# Editing a helical minibinder against a MarR-type protein

The starting design is a 71-residue helical minibinder, and its target is an HTH marR-type domain-containing protein from Secundilactobacillus.

Starting design: SKEEEIEEAVAVAGKKFAYRVMRLYAEFRNKLKRSGGRDAERLKEEFLRQVEEAFEKISRELAEKIEEILQ

Target, possibly a single domain of the protein: MDKDNHSAAALIHQINSRDTAYINKQFRALNLNSEQGRVISYVARHPQCKQRDVAHFLNRQEASVTNLVKGLAKRDLLSREVPEDNERTKLLSLTEEGETMVVKIDAAFDRLQAFVDGTLKDDERTTLEQLLEKVNTVSFDD

Predicted starting complex, target first:
């Protein structure tokens, strides 16, 4: 049975794919892949977070995140601190270059937001947001 | 326009400062926790000094950017 390609679910998928492609293109222009951009953004908003917090945020094992974090540190975008009283805990913060980078990342998301908002009147945007929030409460564990 | 460029430069400077202060505060908070509160006044003074230094640096960068735009 063919699914209607303009159903709400199909449209949400199409828009997510388009928006993801736009953001990934912006990340590539900054010499970042998608995960690197997400980590920089997360650490910007959670300075001194633990590396395991980043792993949880990415839904990845901590070991697999270690190489990602080391790569960003080598590029001088993150700093890693090991507290004197707990050498197994690595705390993450942005460097000055990382702060400059996240401002550029924010600008890319702001441009995407402006494109989306520019297609809708204020009341249409508010209604759409409310409807999307409603759909987002759906649990697939039923 | 030059006005739009200046407004953007101001917004960028504001965002950089906000991120910097969040990091400096997080560092201060963690140092305070590790010290058990023993060095609170010294750590507070260090934090505030770092905030002042960040403000001065970012303000200088902004002033230079505005001069470039108005040129």

The binder lies with its first helix across the target. Binder Tyr19 rests on target Ala44, Val102 and Val103, while binder Lys15, Arg20 and Arg23 pair with acidic side chains nearby. Farther along, the helix passes target Pro47 and Gln48, and binder Arg34 reaches target Glu81. Edited positions are always the binder's and lie in this helix unless noted.

All structures and changes in binding described here are computed, not measured.

## Step 1: Val12 to Ile, Arg20 to Glu

Val12 rests against target Val103, and Arg20 forms salt bridges with target Glu96 and Glu99. Computed binding goes down sharply, and the variant has no reliable placement. Putting a carboxylate beside the target's glutamates probably turns attraction into repulsion, though Ile12 may contribute. The starting sequence remains the working design.

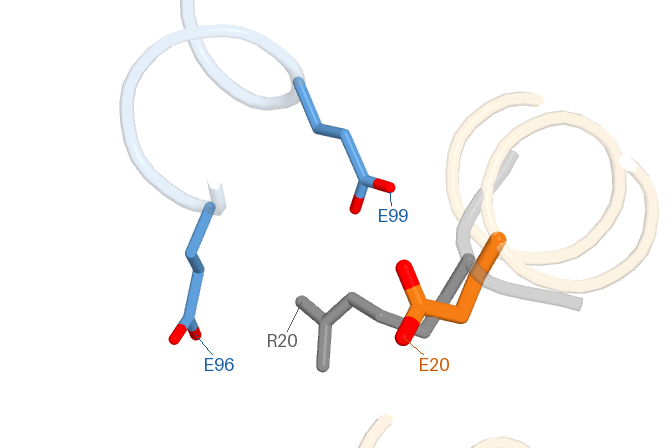
Arg20 to Glu beside target Glu96 and Glu99, with the old side chain gray, the new one orange and target residues blue. The close-ups each come from a single predicted structure, whose polar contacts are dashed; the description keeps to bonds found in a majority of the models.

## Step 2: Arg23 to Ile, Arg29 to Tyr

Arg23 lies against target Pro47 and Ser93 and pairs with Glu99, whereas Arg29 only grazes Pro47. The edits are predicted to impair binding severely and are dropped. The binder's position becomes uncertain. Isoleucine has neither arginine's reach nor its charge, which makes position 23 the likelier cause.

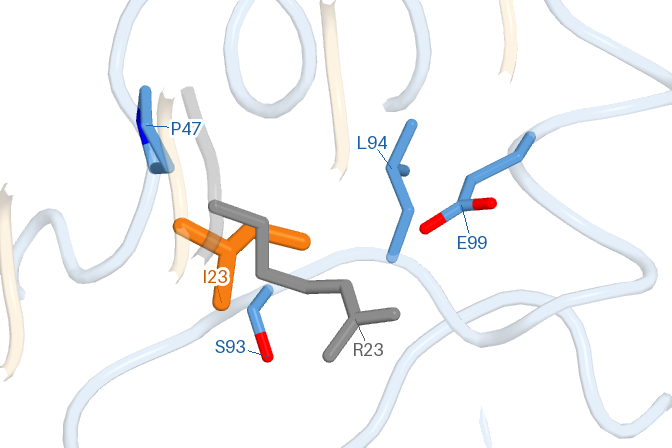
Arg23 to Ile among target Pro47, Ser93, Leu94 and Glu99.

## Step 3: Arg23 to Trp, Asn30 to His

Arg23, the partner of target Glu99, changes along with Asn30, which hydrogen-bonds to target Gln48. This pair is expected to hurt badly and is not kept. No dependable complex emerges. Tryptophan offers ample surface but cannot form a salt bridge, and histidine may also disturb the bond to Gln48.

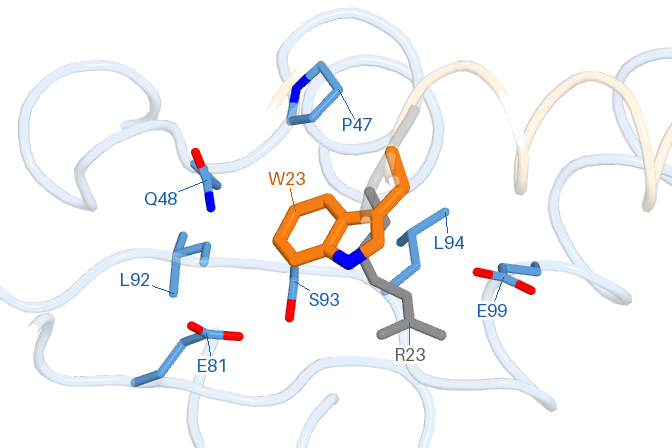
Arg23 to Trp near target Pro47, Gln48, Ser93 and Glu99.

## Step 4: Tyr19 to Trp, Lys57 to Ala

Besides its nonpolar contacts, Tyr19 hydrogen-bonds to target Arg45 and Asp106. Lys57, in the second helix, pairs with target Glu96. The result is predicted to be very damaging, so both original residues stay.

Trp19 still lies against target Ala44, Arg45 and Val102, but the hydrogen bonds and the Val103 contact are gone. Ala57 makes no lasting contact. Losing the tyrosine hydroxyl, the lysine charge or both could explain the drop.

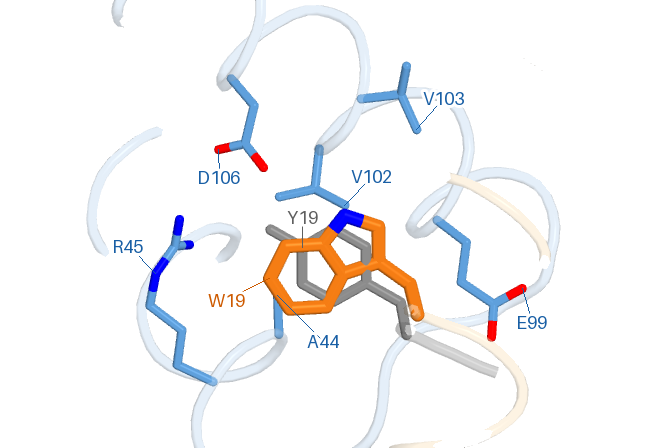
Tyr19 to Trp among target Ala44, Arg45, Val102, Val103 and Asp106.

## Step 5: Glu27 to Arg, Arg29 to His

Glu27 leans on target Gln48, and Arg29 brushes target Pro47. The swaps are predicted to be tolerated, with no clear gain, and the working design stands.

Arg27 trades Gln48 for a salt bridge with target Glu81, His29 sits clear of the target, and binder Arg34 gains contact with target Asp85. The new bridge may add little because Arg34 already pairs with Glu81 in the working design.

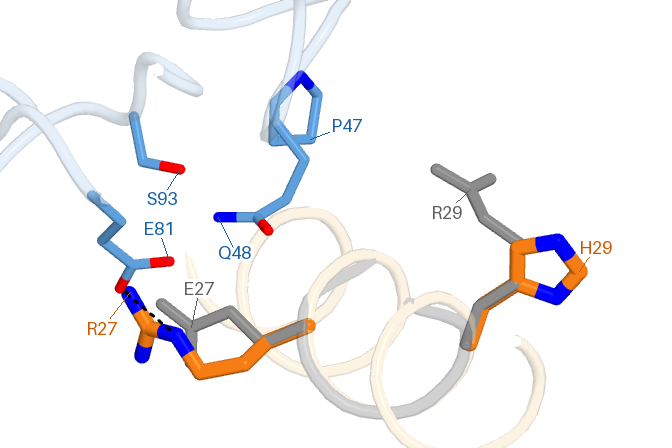
Glu27 to Arg and Arg29 to His near target Pro47, Gln48 and Glu81.

## Step 6: Lys15 to Tyr, Arg23 to Ala

Lys15 forms a salt bridge with target Asp110, as Arg23 does with target Glu99. Computed binding falls steeply, and neither edit is retained. The model finds no convincing fit, plausibly because both edits remove positive charge facing an acidic surface.

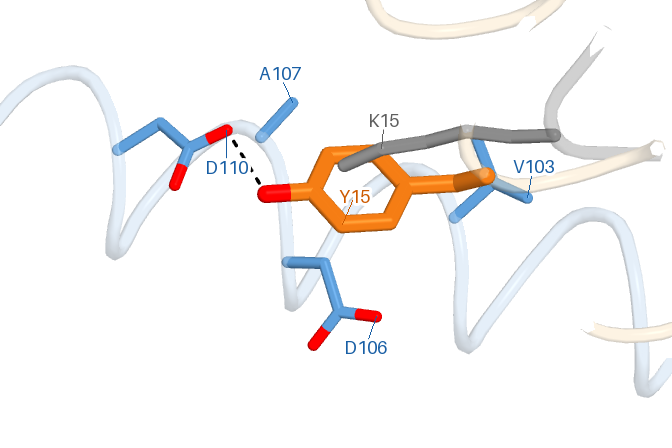
Lys15 to Tyr near target Val103, Asp106 and Asp110.

## Step 7: Val12 to Glu, Lys15 to Gln

Val12 touches target Val103, while Lys15 pairs with target Asp110. Together the edits are expected to hurt, and they are set aside.

Glu12 keeps the Val103 contact, but Gln15 loses the salt bridge and only skims target Val103 and Asp106. Removing a positive charge and adding a negative one probably suits this acidic helix poorly.

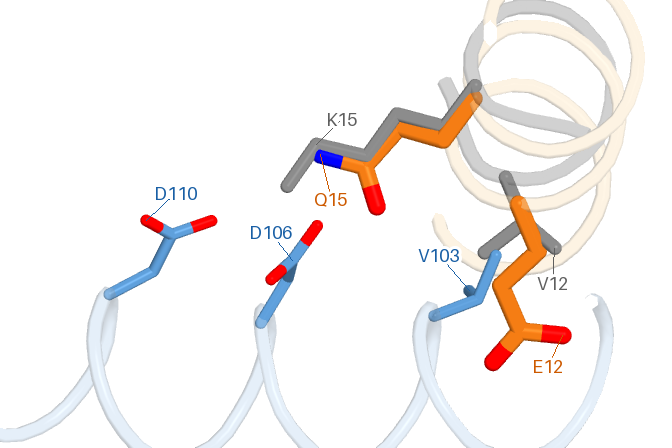
Lys15 to Gln and Val12 to Glu beside target Val103, Asp106 and Asp110.

## Step 8: Lys16 to Leu, Arg29 to Glu

Both old residues make only glancing contact, Lys16 with target Thr100 and Val103, and Arg29 with target Pro47. Computed binding goes up, and this variant becomes the working design.

Leu16 settles against target Glu99, while Glu29 has no stable contact and binder Met22 slips off target Pro47. Leucine may cover the nonpolar stem of Glu99 better than a flexible lysine does, although the two edits' contributions cannot be separated.

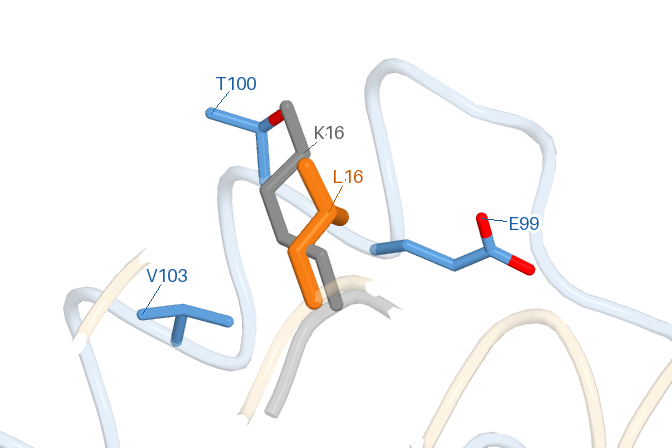
Lys16 to Leu beside target Glu99, Thr100 and Val103.

## Step 9: Val12 to Ala, Glu45 to Gln

Val12 sits against target Val103, and binder Glu45, in the second helix, has no regular partner on the target. The pair is predicted to improve binding and joins the working design.

Ala12 hardly reaches Val103, which binder Leu16 now contacts and binder Lys15 leaves. The smaller side chain may let the leucine settle closer. Gln45 stays away from the target, but removing its negative charge could also matter.

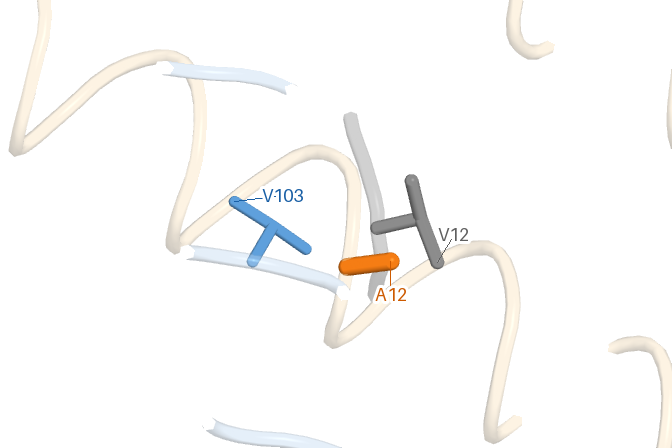
Val12 to Ala next to target Val103.

## Step 10: Asn30 to Gln, Lys44 to Leu

Asn30 touches and hydrogen-bonds to target Gln48, while binder Lys44, in the second helix, lies outside the interface. Computed binding is essentially unchanged, and the edits are not adopted.

Gln30 loses the hydrogen bond but contacts both Gln48 and target Leu91, and binder Lys15 gains a salt bridge with target Asp106. Leu44 remains out of contact. The gains and the loss may cancel.

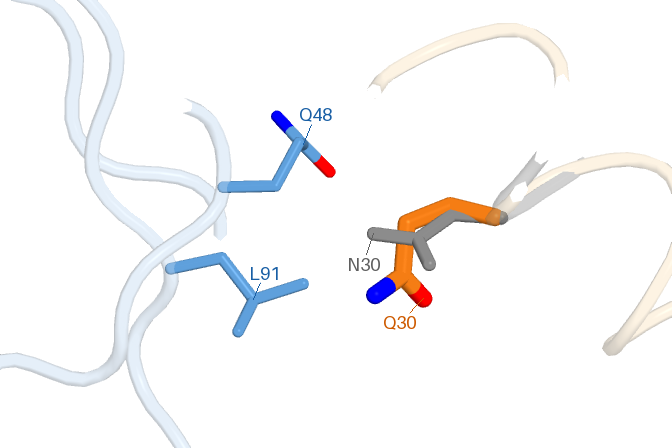
Asn30 to Gln near target Gln48 and Leu91.

## Step 11: Leu16 to Ile, Ala26 to Phe

Leu16 covers target Glu99 and Val103, and Ala26 fits against target Pro47 and Gln48. The combination is predicted to be highly damaging and is discarded.

Ile16 makes only faint contact, while Phe26 keeps alanine's partners. Binder Arg20 regains a salt bridge with target Glu96, absent from the working design, but binder Tyr19 no longer rests on target Asp106, and binder Arg34 loses target Glu81. Isoleucine's earlier branch may fit poorly, or the ring may shift the helix.

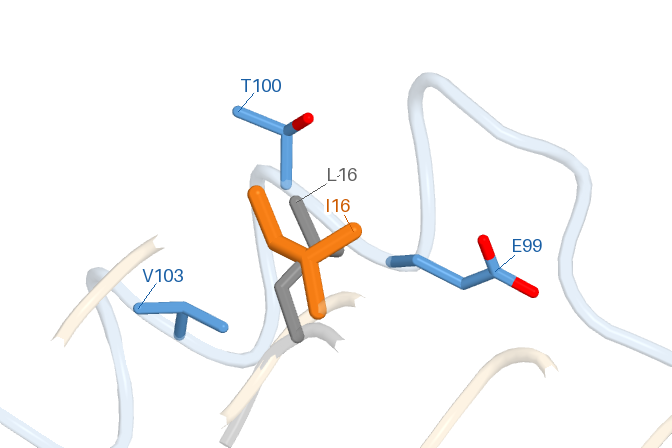
Leu16 to Ile beside target Glu99, Thr100 and Val103.

## Step 12: Lys15 to Tyr, Arg20 to Met

Lys15 pairs with target Asp110, and Arg20 lies along target Glu96 and Glu99, bridging to the latter. Computed binding drops a long way, so the working design is unchanged. No trustworthy arrangement is found. Methionine mimics arginine's flexible stem, but neither new residue supplies the charge these acids seem to need.

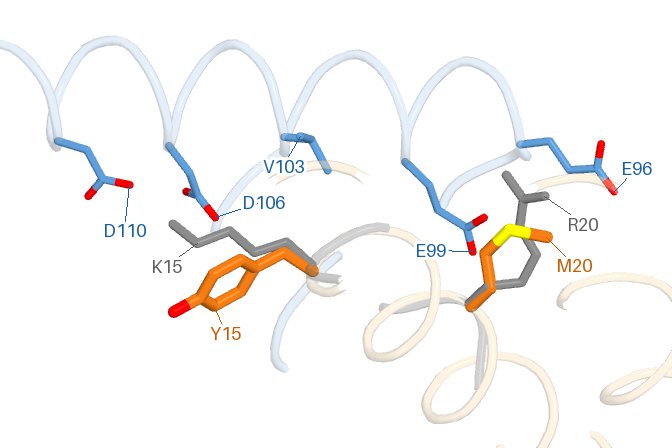
Lys15 to Tyr and Arg20 to Met, laid onto the earlier design's pose, near target Glu96, Glu99, Asp106 and Asp110.

## Step 13: Arg20 to His, Ala26 to Asp

Arg20 pairs with target Glu99, and Ala26 sits against target Pro47 and Gln48. These edits are expected to hurt greatly and go no further. The binder cannot be placed with confidence. Histidine is short and mostly uncharged, and aspartate would press a charge against the proline ring, so either could be responsible.

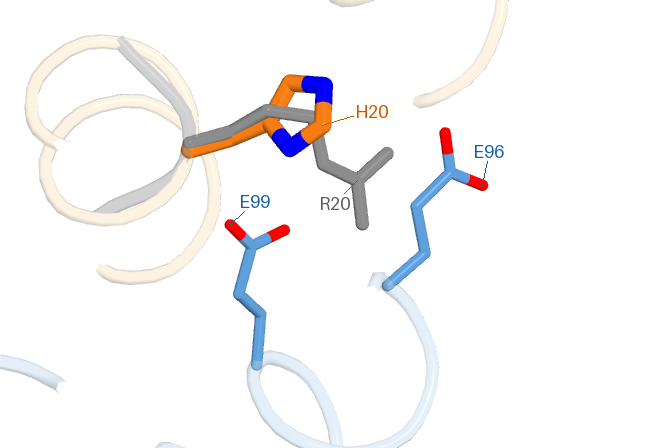
Arg20 to His, laid onto the earlier design's pose, beside target Glu96 and Glu99.

## Step 14: Arg23 to Ile, Glu27 to Gln

In the working design, Arg23 hydrogen-bonds to the backbone of target Leu94 as well as contacting Pro47, Ser93 and Glu99. Glu27 rests on target Gln48. The variant is predicted to impair binding heavily and is passed over.

Gln27 keeps its contact. Ile23 touches Pro47, Leu94 and Glu99 but makes neither the hydrogen bond nor the salt bridge, and binder Arg20, Asn30 and Arg34 also lose contacts. Nonpolar packing apparently cannot replace arginine's polar head here.

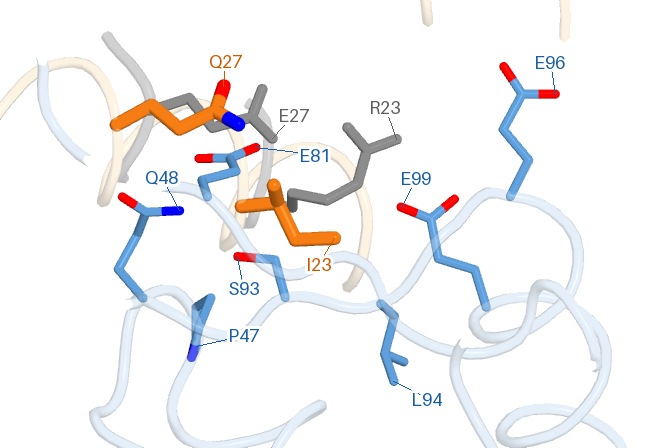
Arg23 to Ile and Glu27 to Gln near target Pro47, Gln48, Leu94 and Glu99.

## Step 15: Ala26 to Tyr, Asn30 to Trp

Ala26 and Asn30 both meet target Gln48, with Ala26 also touching target Pro47. Computed binding goes down, and the edits are left behind.

Tyr26 retains only Pro47, and Trp30 moves to target Leu91. Binder Arg23, Glu27 and Arg34 lose their respective contacts with target Pro47, Gln48 and Glu81. The large rings probably hold this stretch of helix away from the surface.

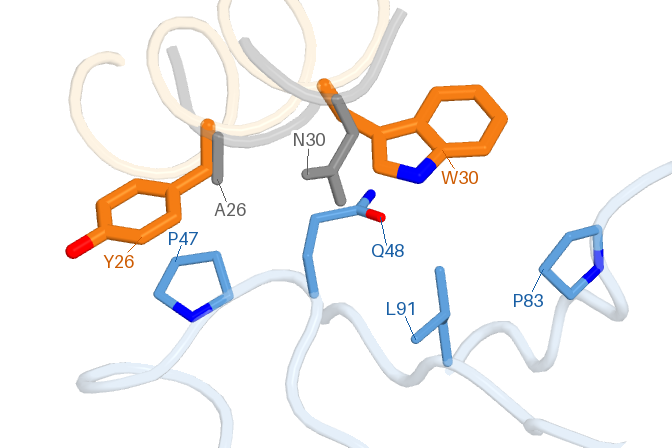
Asn30 to Trp and Ala26 to Tyr near target Pro47, Gln48, Pro83 and Leu91.

## Step 16: Ala12 to Tyr, Arg23 to Trp

Ala12 lightly touches target Val103, while Arg23 links target Leu94 and Glu99. A large loss of binding is predicted, and neither edit carries forward. The complex is again poorly defined. As in step 3, tryptophan removes arginine's charge, and Tyr12 may add crowding.

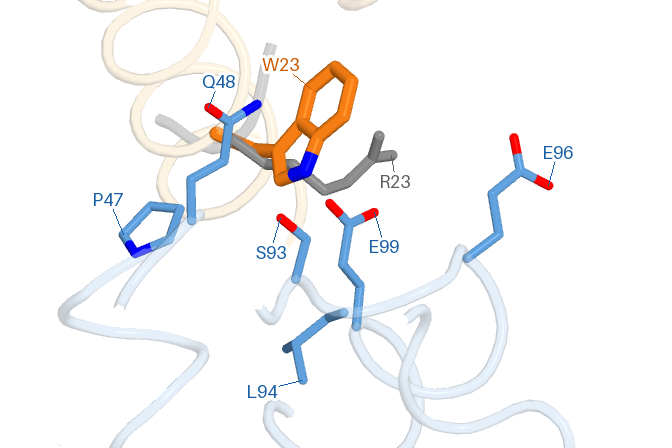
Arg23 to Trp among target Pro47, Ser93, Leu94 and Glu99.

## Step 17: Arg23 to Ile, Ala26 to His

Arg23 and Ala26 share target Pro47, with the arginine also bonding to target Leu94 and Glu99. The edits are predicted to be strongly damaging, and the working design stays. No firm placement results. Losing arginine's polar bonds is a likely cause, perhaps compounded by histidine's bulk.

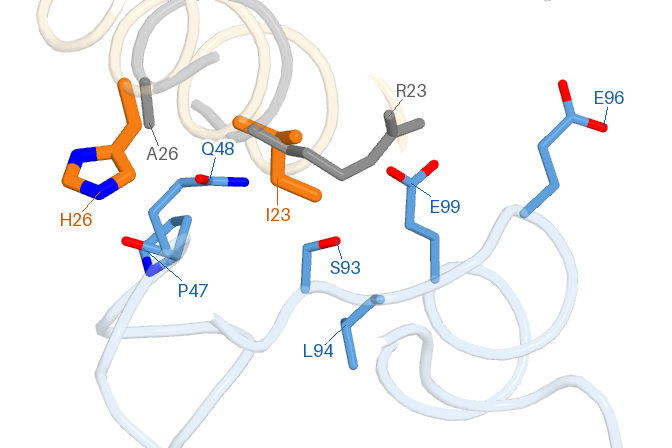
Arg23 to Ile and Ala26 to His near target Pro47, Gln48, Leu94 and Glu99.

## The final design

The best design overall is the one from step 9, carrying Val12 to Ala, Lys16 to Leu, Arg29 to Glu and Glu45 to Gln. Its modelled interface is confident, and it is predicted to bind far better than the start.

Final sequence: SKEEEIEEAVAAAGKLFAYRVMRLYAEFENKLKRSGGRDAERLKQEFLRQVEEAFEKISRELAEKIEEILQ

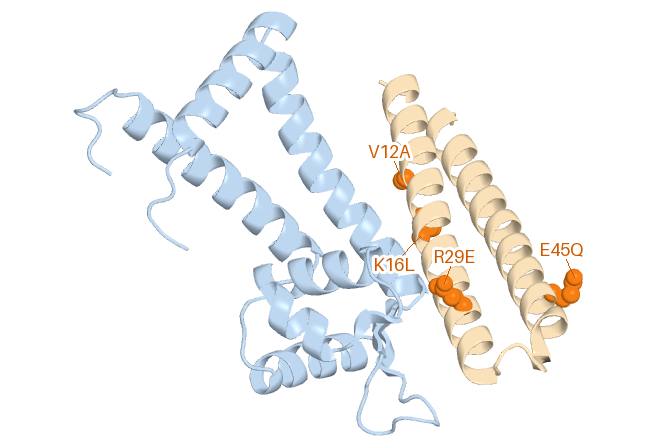
The whole final complex, with the target pale blue, the binder pale orange and side chains that differ from the start as orange spheres.

## What this target wants from a binder

Since every edit came with a partner, single positions are judged by inference. The predictions favor long, positive side chains facing the target's acids: binder Lys15 at Asp110, and binder Arg20 and Arg23 at Glu99. Arg23 also reaches the backbone of target Leu94, and every variant replacing it fares far worse. Binder Arg34 and Lys57 add salt bridges to target Glu81 and Glu96.

At the center, the predictions favor binder Tyr19, its ring on target Ala44, Val102 and Val103 and its hydrogen bonds reaching Arg45 and Asp106. Binder Leu16 with a small Ala12 suits the patch around target Val103. Near target Pro47 and Gln48, binder Met22 provides packing, and the preference is for alanine at binder position 26 and an amide at 30. Positions 27 and 29 appear more permissive.

The predictions argue against neutralizing or reversing the charges at binder positions 15, 20 and 23, swapping Tyr19 for tryptophan, and placing bulky rings at 26 or 30.